Changing a minibinder against a STAS/SEC14 domain-containing protein

The target was a STAS/SEC14 domain-containing protein from Pseudomonadota, or possibly one domain of it. Its site was a mostly helical surface of aromatic, aliphatic and charged side chains.

Target sequence: MITLETRDNRVEATVFGEFTLADFRAFEEQIEYANRFHGPVRLLLDLRQMISYTIDVAWEELKFTRAHPDAFDRIAILTDDDWLMWIAWIERFFVHAEIRTFTDEDAARAWLDEPATNAAD

Starting minibinder, 82 residues: MSEKEKEKERQRKMGKELAEKLIKEYEEEILEDPEEAEEDMLLEGVGILKDNPNASLEALASFMNAVFEEVDRVKAELAAQQ

The two are predicted to dock like this:
Amino acid sequence: MITLETRDNRVEATVFGEFTLADFRAFEEQIEYANRFHGPVRLLLDLRQMISYTIDVAWEELKFTRAHPDAFDRIAILTDDDWLMWIAWIERFFVHAEIRTFTDEDAARAWLDEPATNAAD
Amino acid sequence: MSEKEKEKERQRKMGKELAEKLIKEYEEEILEDPEEAEEDMLLEGVGILKDNPNASLEALASFMNAVFEEVDRVKAELAAQQ
């Protein structure tokens, strides 16, 4: 199950229990919407309550990142679990964003709130 | 050891063997364009693992780590040659 909150170019996603293909499709739709109206997304991805994640979802995520290389500006991955770092590796290699992992929610939010160094590109 | 730990070892071996197979298959492409070859190996390997009912995230992580390590090694070697 996934919950999604969007404000401007900030998307906050929280996964509870199993991360399903339906959850991924909901996430994908929200990112595409935010990209269309607000540009590259700053994502807070909270995985602390995720229990399972399948290779099928990893495959769809890989295809998504190839199709949308500029979807994200920054991704903060919030996780307490070392085995969930495998998920962070997948996301690091398939986005043109800065990707960081955190155990501290306040640190993650502070990093996502930092101004861009060269926002004009 | 426990059955859970034996399964994790089996999964790690599965991922490493797949990486070794693809690294050999893409050997020339890795030298020509290591970032492109990495991307192609990841797409092929994740596709194979997703279709394998016996594969778990442990195999995926083991596969990806082995691919990243080899590609990083080749990139460092190419940078040294200039």

All structures and binding effects described here were inferred by computation, not observed.

At the start, the binder's helix 2 lay against target Ile55, Trp59, Leu62 and Arg66, while helix 3 met target Tyr53 and Trp89. Each step began from the best design so far, called the current lead.

1. With leucine 42 to tryptophan, lysine 50 to phenylalanine and phenylalanine 68 to methionine, the binder was predicted to grip the target far worse. In helix 2, Lys50 had rested on target Ile55 and Trp59, and Leu42 had grazed target Leu62; in helix 3, Phe68 had brushed target Phe93. The variant could not be placed reliably, and no single change could be blamed.

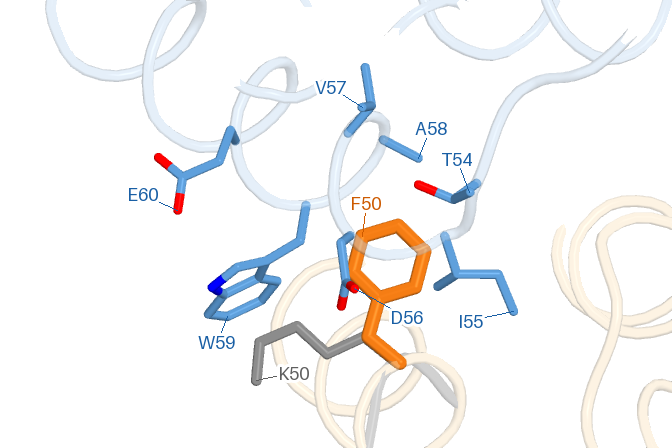
Lysine 50 to phenylalanine, laid onto the earlier pose, with the old side chain gray, the new one orange and target residues including Ile55 and Trp59 blue. Throughout, dashed lines are the polar contacts of just the one model drawn; the text goes by what most predictions agree on, which may be fewer bonds.

2. After leucine 43 to tyrosine, in helix 2, the predicted affinity was lower. Leucine had nestled against target Leu62 and Arg66. No dependable pose emerged for tyrosine, but its larger, rigid ring may have fitted that space poorly.

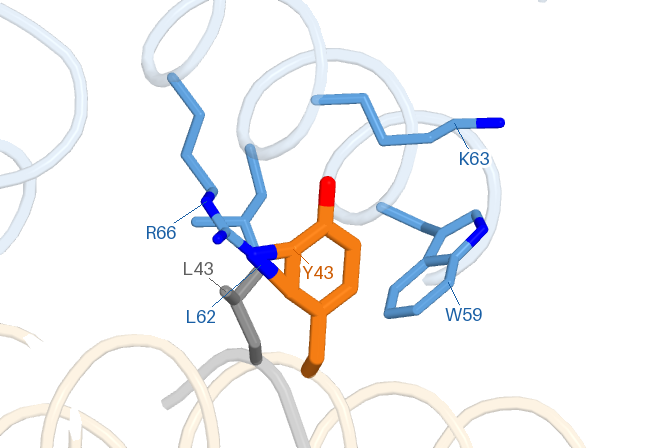
Leucine 43 to tyrosine, with target Trp59, Leu62, Lys63 and Arg66.

3. Taken alone, asparagine 65 to glutamine was expected to bind about as tightly as the current lead. The longer amide shifted this helix 3 contact from target Trp89 to Met85, apparently an even trade, and was not kept.

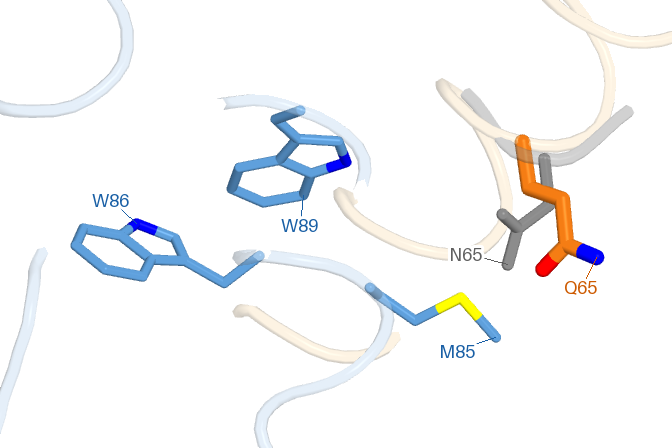
Asparagine 65 to glutamine, with target Met85, Trp86 and Trp89.

4. With leucine 42 to isoleucine, lysine 50 to methionine and glutamate 58 to glutamine, the modelled grip was far worse. The changes again involved the residues facing target Leu62, Ile55 and Trp59, whereas Glu58, in helix 3, had made no lasting contact. Without a trustworthy pose, the cause remained unclear.

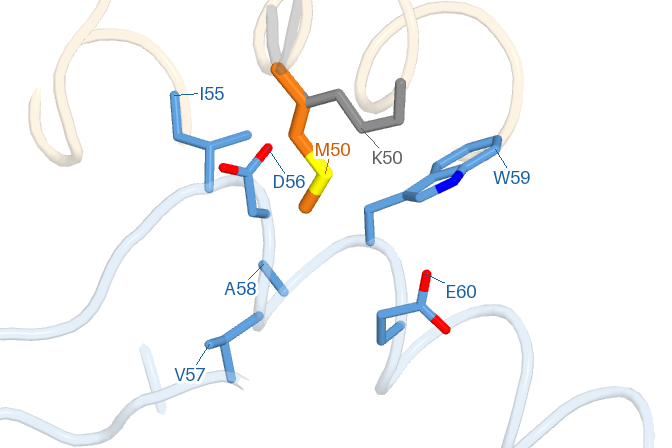
Lysine 50 to methionine, laid onto the earlier pose, with target Ile55, Asp56 and Trp59.

5. After alanine 61 to glycine, the computed affinity was about the same. This helix 3 alanine had no persistent partner, and glycine only skimmed target Trp86, suggesting that the methyl group mattered little. Alanine stayed.

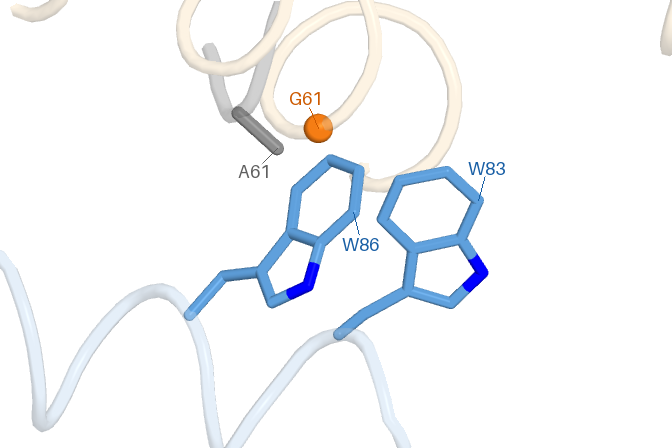
Alanine 61 to glycine, with target Trp83 and Trp86.

6. On its own, valine 46 to isoleucine was predicted to roughly match the current lead. Valine, in helix 2, had lain against target Trp59 and Leu62; isoleucine retained only Trp59. Either branched hydrophobe seemed acceptable, and valine remained.

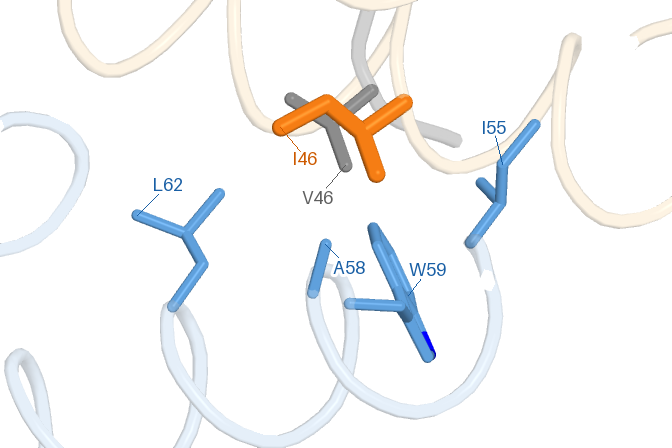
Valine 46 to isoleucine, with target Ile55, Ala58, Trp59 and Leu62.

7. With glutamate 39 to aspartate, in helix 2, the predicted grip was about the same. The shorter acid preserved the salt bridge to target Arg66. Binder Leu60 gained contact with target Trp89 while binder Val46 lost target Leu62, perhaps cancelling out. The change was dropped.

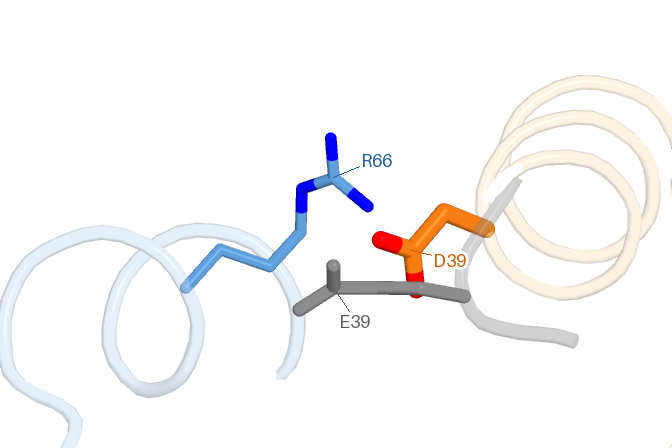
Glutamate 39 to aspartate, with target Arg66.

8. After glutamate 39 to glutamine, leucine 42 to methionine and leucine 57 to methionine, the modelled affinity was essentially unchanged. Gln39 gave up the bridge to target Arg66 and merely brushed Phe93 and Phe94, while position 42 lost its faint touch on target Leu62. In helix 3, Met57 reached beyond target Tyr53 to Thr54, Ile55 and Trp83. Gains may have offset losses, and the starting design remained the current lead.

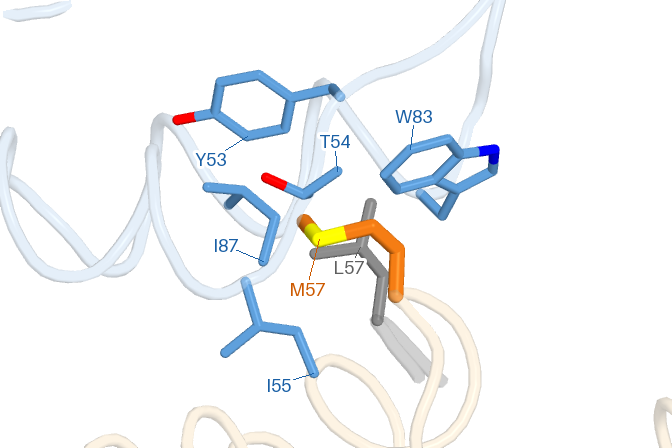
Leucine 57 to methionine, with target Tyr53, Thr54, Ile55 and Trp83.

9. By itself, lysine 50 to aspartate was expected to bind less tightly than the current lead. Lysine's long hydrocarbon stem had lain across target Ile55 and Trp59. A short acid would plausibly cover them poorly and might repel target Asp56, though there was no reliable pose to check.

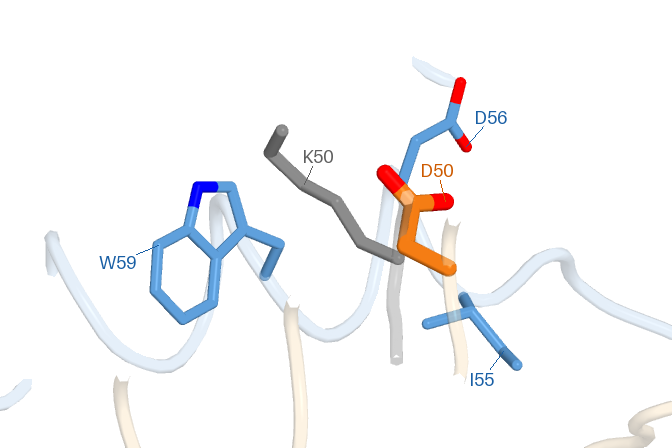
Lysine 50 to aspartate, with target Ile55, Asp56 and Trp59.

10. With glutamate 39 to leucine, the binder was predicted to grip the target far better. Leucine only grazed target Arg66, but binder Glu36 took up a salt bridge to it. Binder Leu42 settled onto target Leu62, and binder Leu43 added target Lys63. A nonpolar residue here may have let helix 2 seat more snugly, with the benefit arriving through its neighbours. This became the current lead.

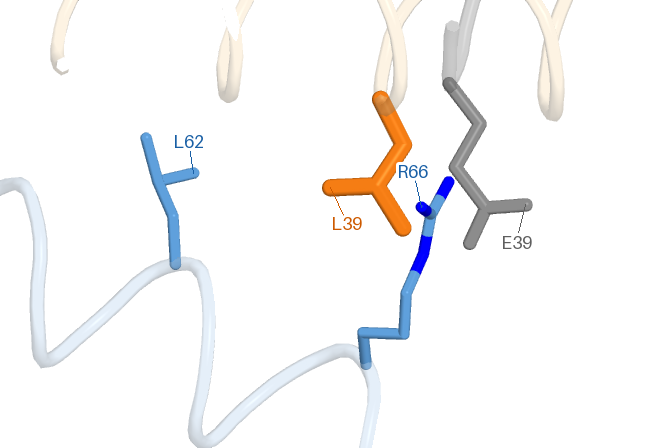
Glutamate 39 to leucine, with target Leu62 and Arg66.

11. After glutamate 36 to lysine, leucine 43 to methionine and asparagine 65 to glutamine, the computed affinity was lower. Target Arg66 lost its bridges to helix 2 positions 36 and 40. Met43 lay on target Trp59 and Leu62 instead of Leu62, Lys63 and Arg66, and Gln65 firmed up a light contact with target Met85. Reversing a charge beside arginine was a plausible cost, but was never tested separately.

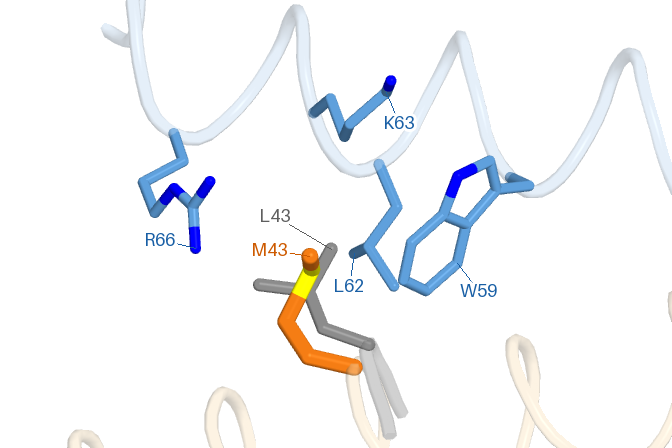
Leucine 43 to methionine, with target Trp59, Leu62, Lys63 and Arg66.

12. Taken together, glutamate 44 to tryptophan, leucine 57 to valine and asparagine 65 to methionine were predicted to make binding far weaker than the current lead's. Position 44, in helix 2, had no stable contact either way. Val57 added target Thr54 to Tyr53, Met65 leaned on target Met85, and binder Leu43 lost target Lys63. These modest shifts did not explain so large a fall.

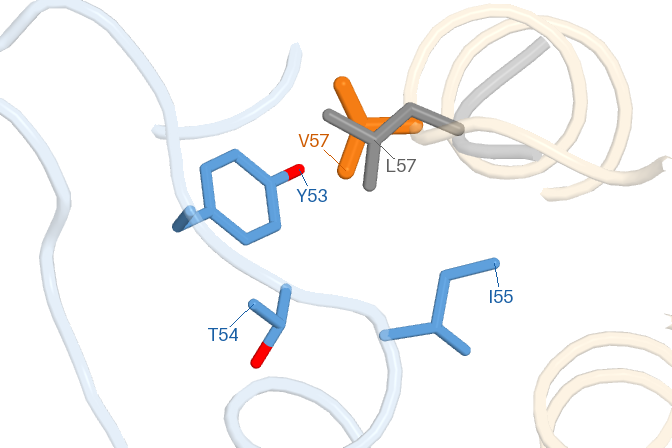
Leucine 57 to valine, with target Tyr53, Thr54 and Ile55.

13. With leucine 43 to phenylalanine, the modelled grip was worse. The ring retained target Leu62, Lys63 and Arg66 and added Trp59, yet binder Phe68 came off target Phe93. Extra bulk on helix 2 may have disturbed the seating of helix 3.

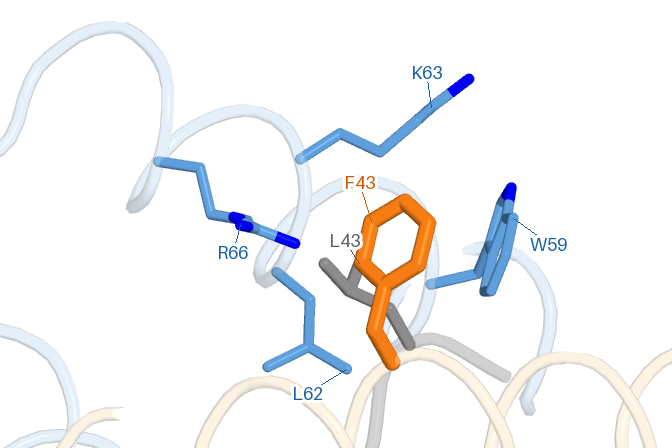
Leucine 43 to phenylalanine, with target Trp59, Leu62, Lys63 and Arg66.

14. After leucine 43 to aspartate, the predicted affinity was much lower. Aspartate lost leucine's packing and scarcely reached target Trp59. Binder Glu36 and Asp40 lost their bridges to target Arg66, and binder Leu42 left target Leu62, although binder Leu57 gained contacts. A charge facing this greasy patch probably loosened the surrounding stretch of helix 2.

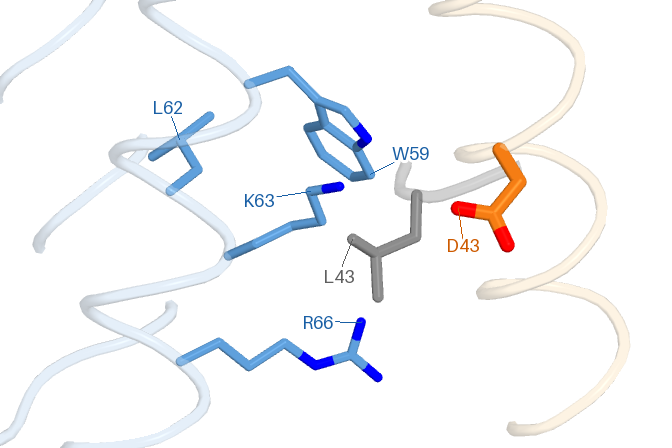
Leucine 43 to aspartate, with target Trp59, Leu62, Lys63 and Arg66.

15. As a set, glutamate 38 to tryptophan, serine 56 to methionine and phenylalanine 68 to valine were expected to make binding far weaker than the current lead's. Glu38, in helix 2, had formed a salt bridge with target Arg92, Phe68 had pressed against target Trp89, Arg92 and Phe93, and the loop residue Ser56 had grazed target Ile55. No credible pose resulted; removing both the acid and the ring beside Arg92 may have been costly.

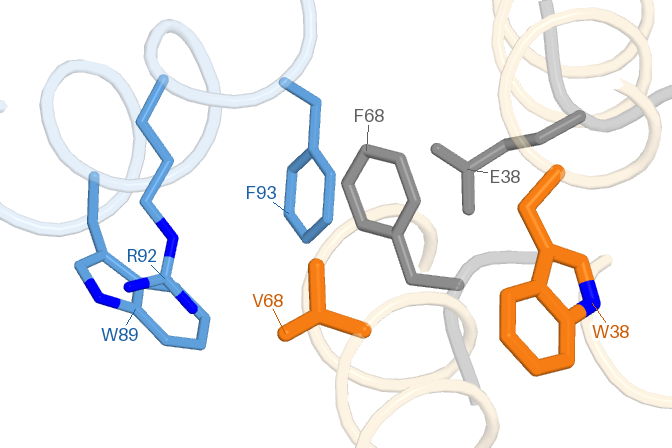
Phenylalanine 68 to valine and glutamate 38 to tryptophan, with target Trp89, Arg92 and Phe93.

16. With leucine 39 to tyrosine, valine 46 to isoleucine and glutamate 70 to tyrosine, the binder was predicted to grip better. Tyr39 lay against target Leu62 and Arg66, where leucine had only brushed the arginine, and binder Asp40 and Leu43 lost their Arg66 contacts. Ile46 kept target Ala58 and Trp59 but not Leu62, while position 70, in helix 3, had no regular partner before or after. The new ring at 39 was a plausible contributor, though not isolated. All three changes were kept.

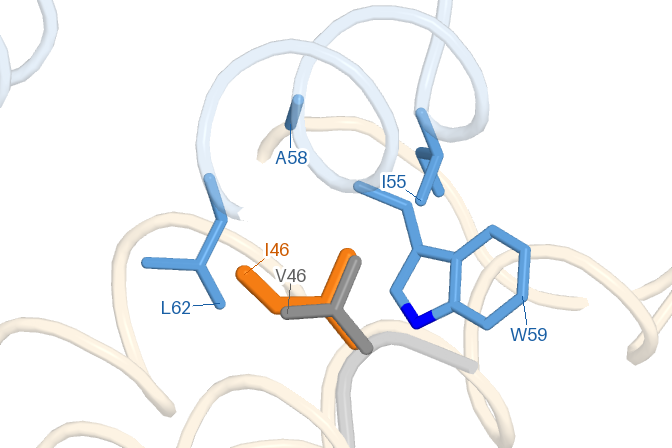
Valine 46 to isoleucine, with target Ile55, Ala58, Trp59 and Leu62.

The best design came from step 16 and carried Tyr39, Ile46 and Tyr70. It was predicted to bind far better than the start, with a confidently modelled interface.

Final sequence: MSEKEKEKERQRKMGKELAEKLIKEYEEEILEDPEEAEYDMLLEGIGILKDNPNASLEALASFMNAVFEYVDRVKAELAAQQ

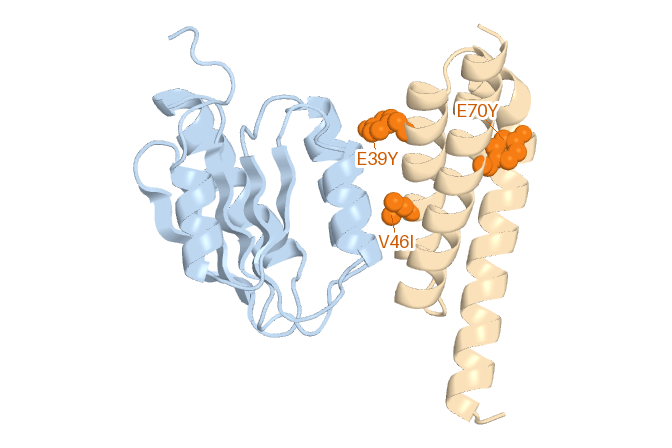
The whole final complex, with the target pale blue, the binder pale orange and side chains that differ from the start as orange spheres.

The predictions favored a largely nonpolar face on helix 2 against target Ile55, Ala58, Trp59 and Leu62. On the binder, that meant leucine or tyrosine rather than an acid at 39, leucine at 43, valine or isoleucine at 46, and the long lysine at 50, alongside the retained Leu42 and Leu49. Binder Glu36 and Glu38 paired with target Arg66 and Arg92, respectively.

On helix 3, the favored design placed Leu57 on target Tyr53, Met64 and Phe68 around target Trp89, Arg92 and Phe93, and Asp72 against target Arg92, though none of these was changed alone. Binder positions 61 and 65 tolerated conservative changes. The predictions disfavored aromatic or acidic residues at 43 and aspartate at 50 and, less certainly, the loss of Glu36, Glu38 or Phe68.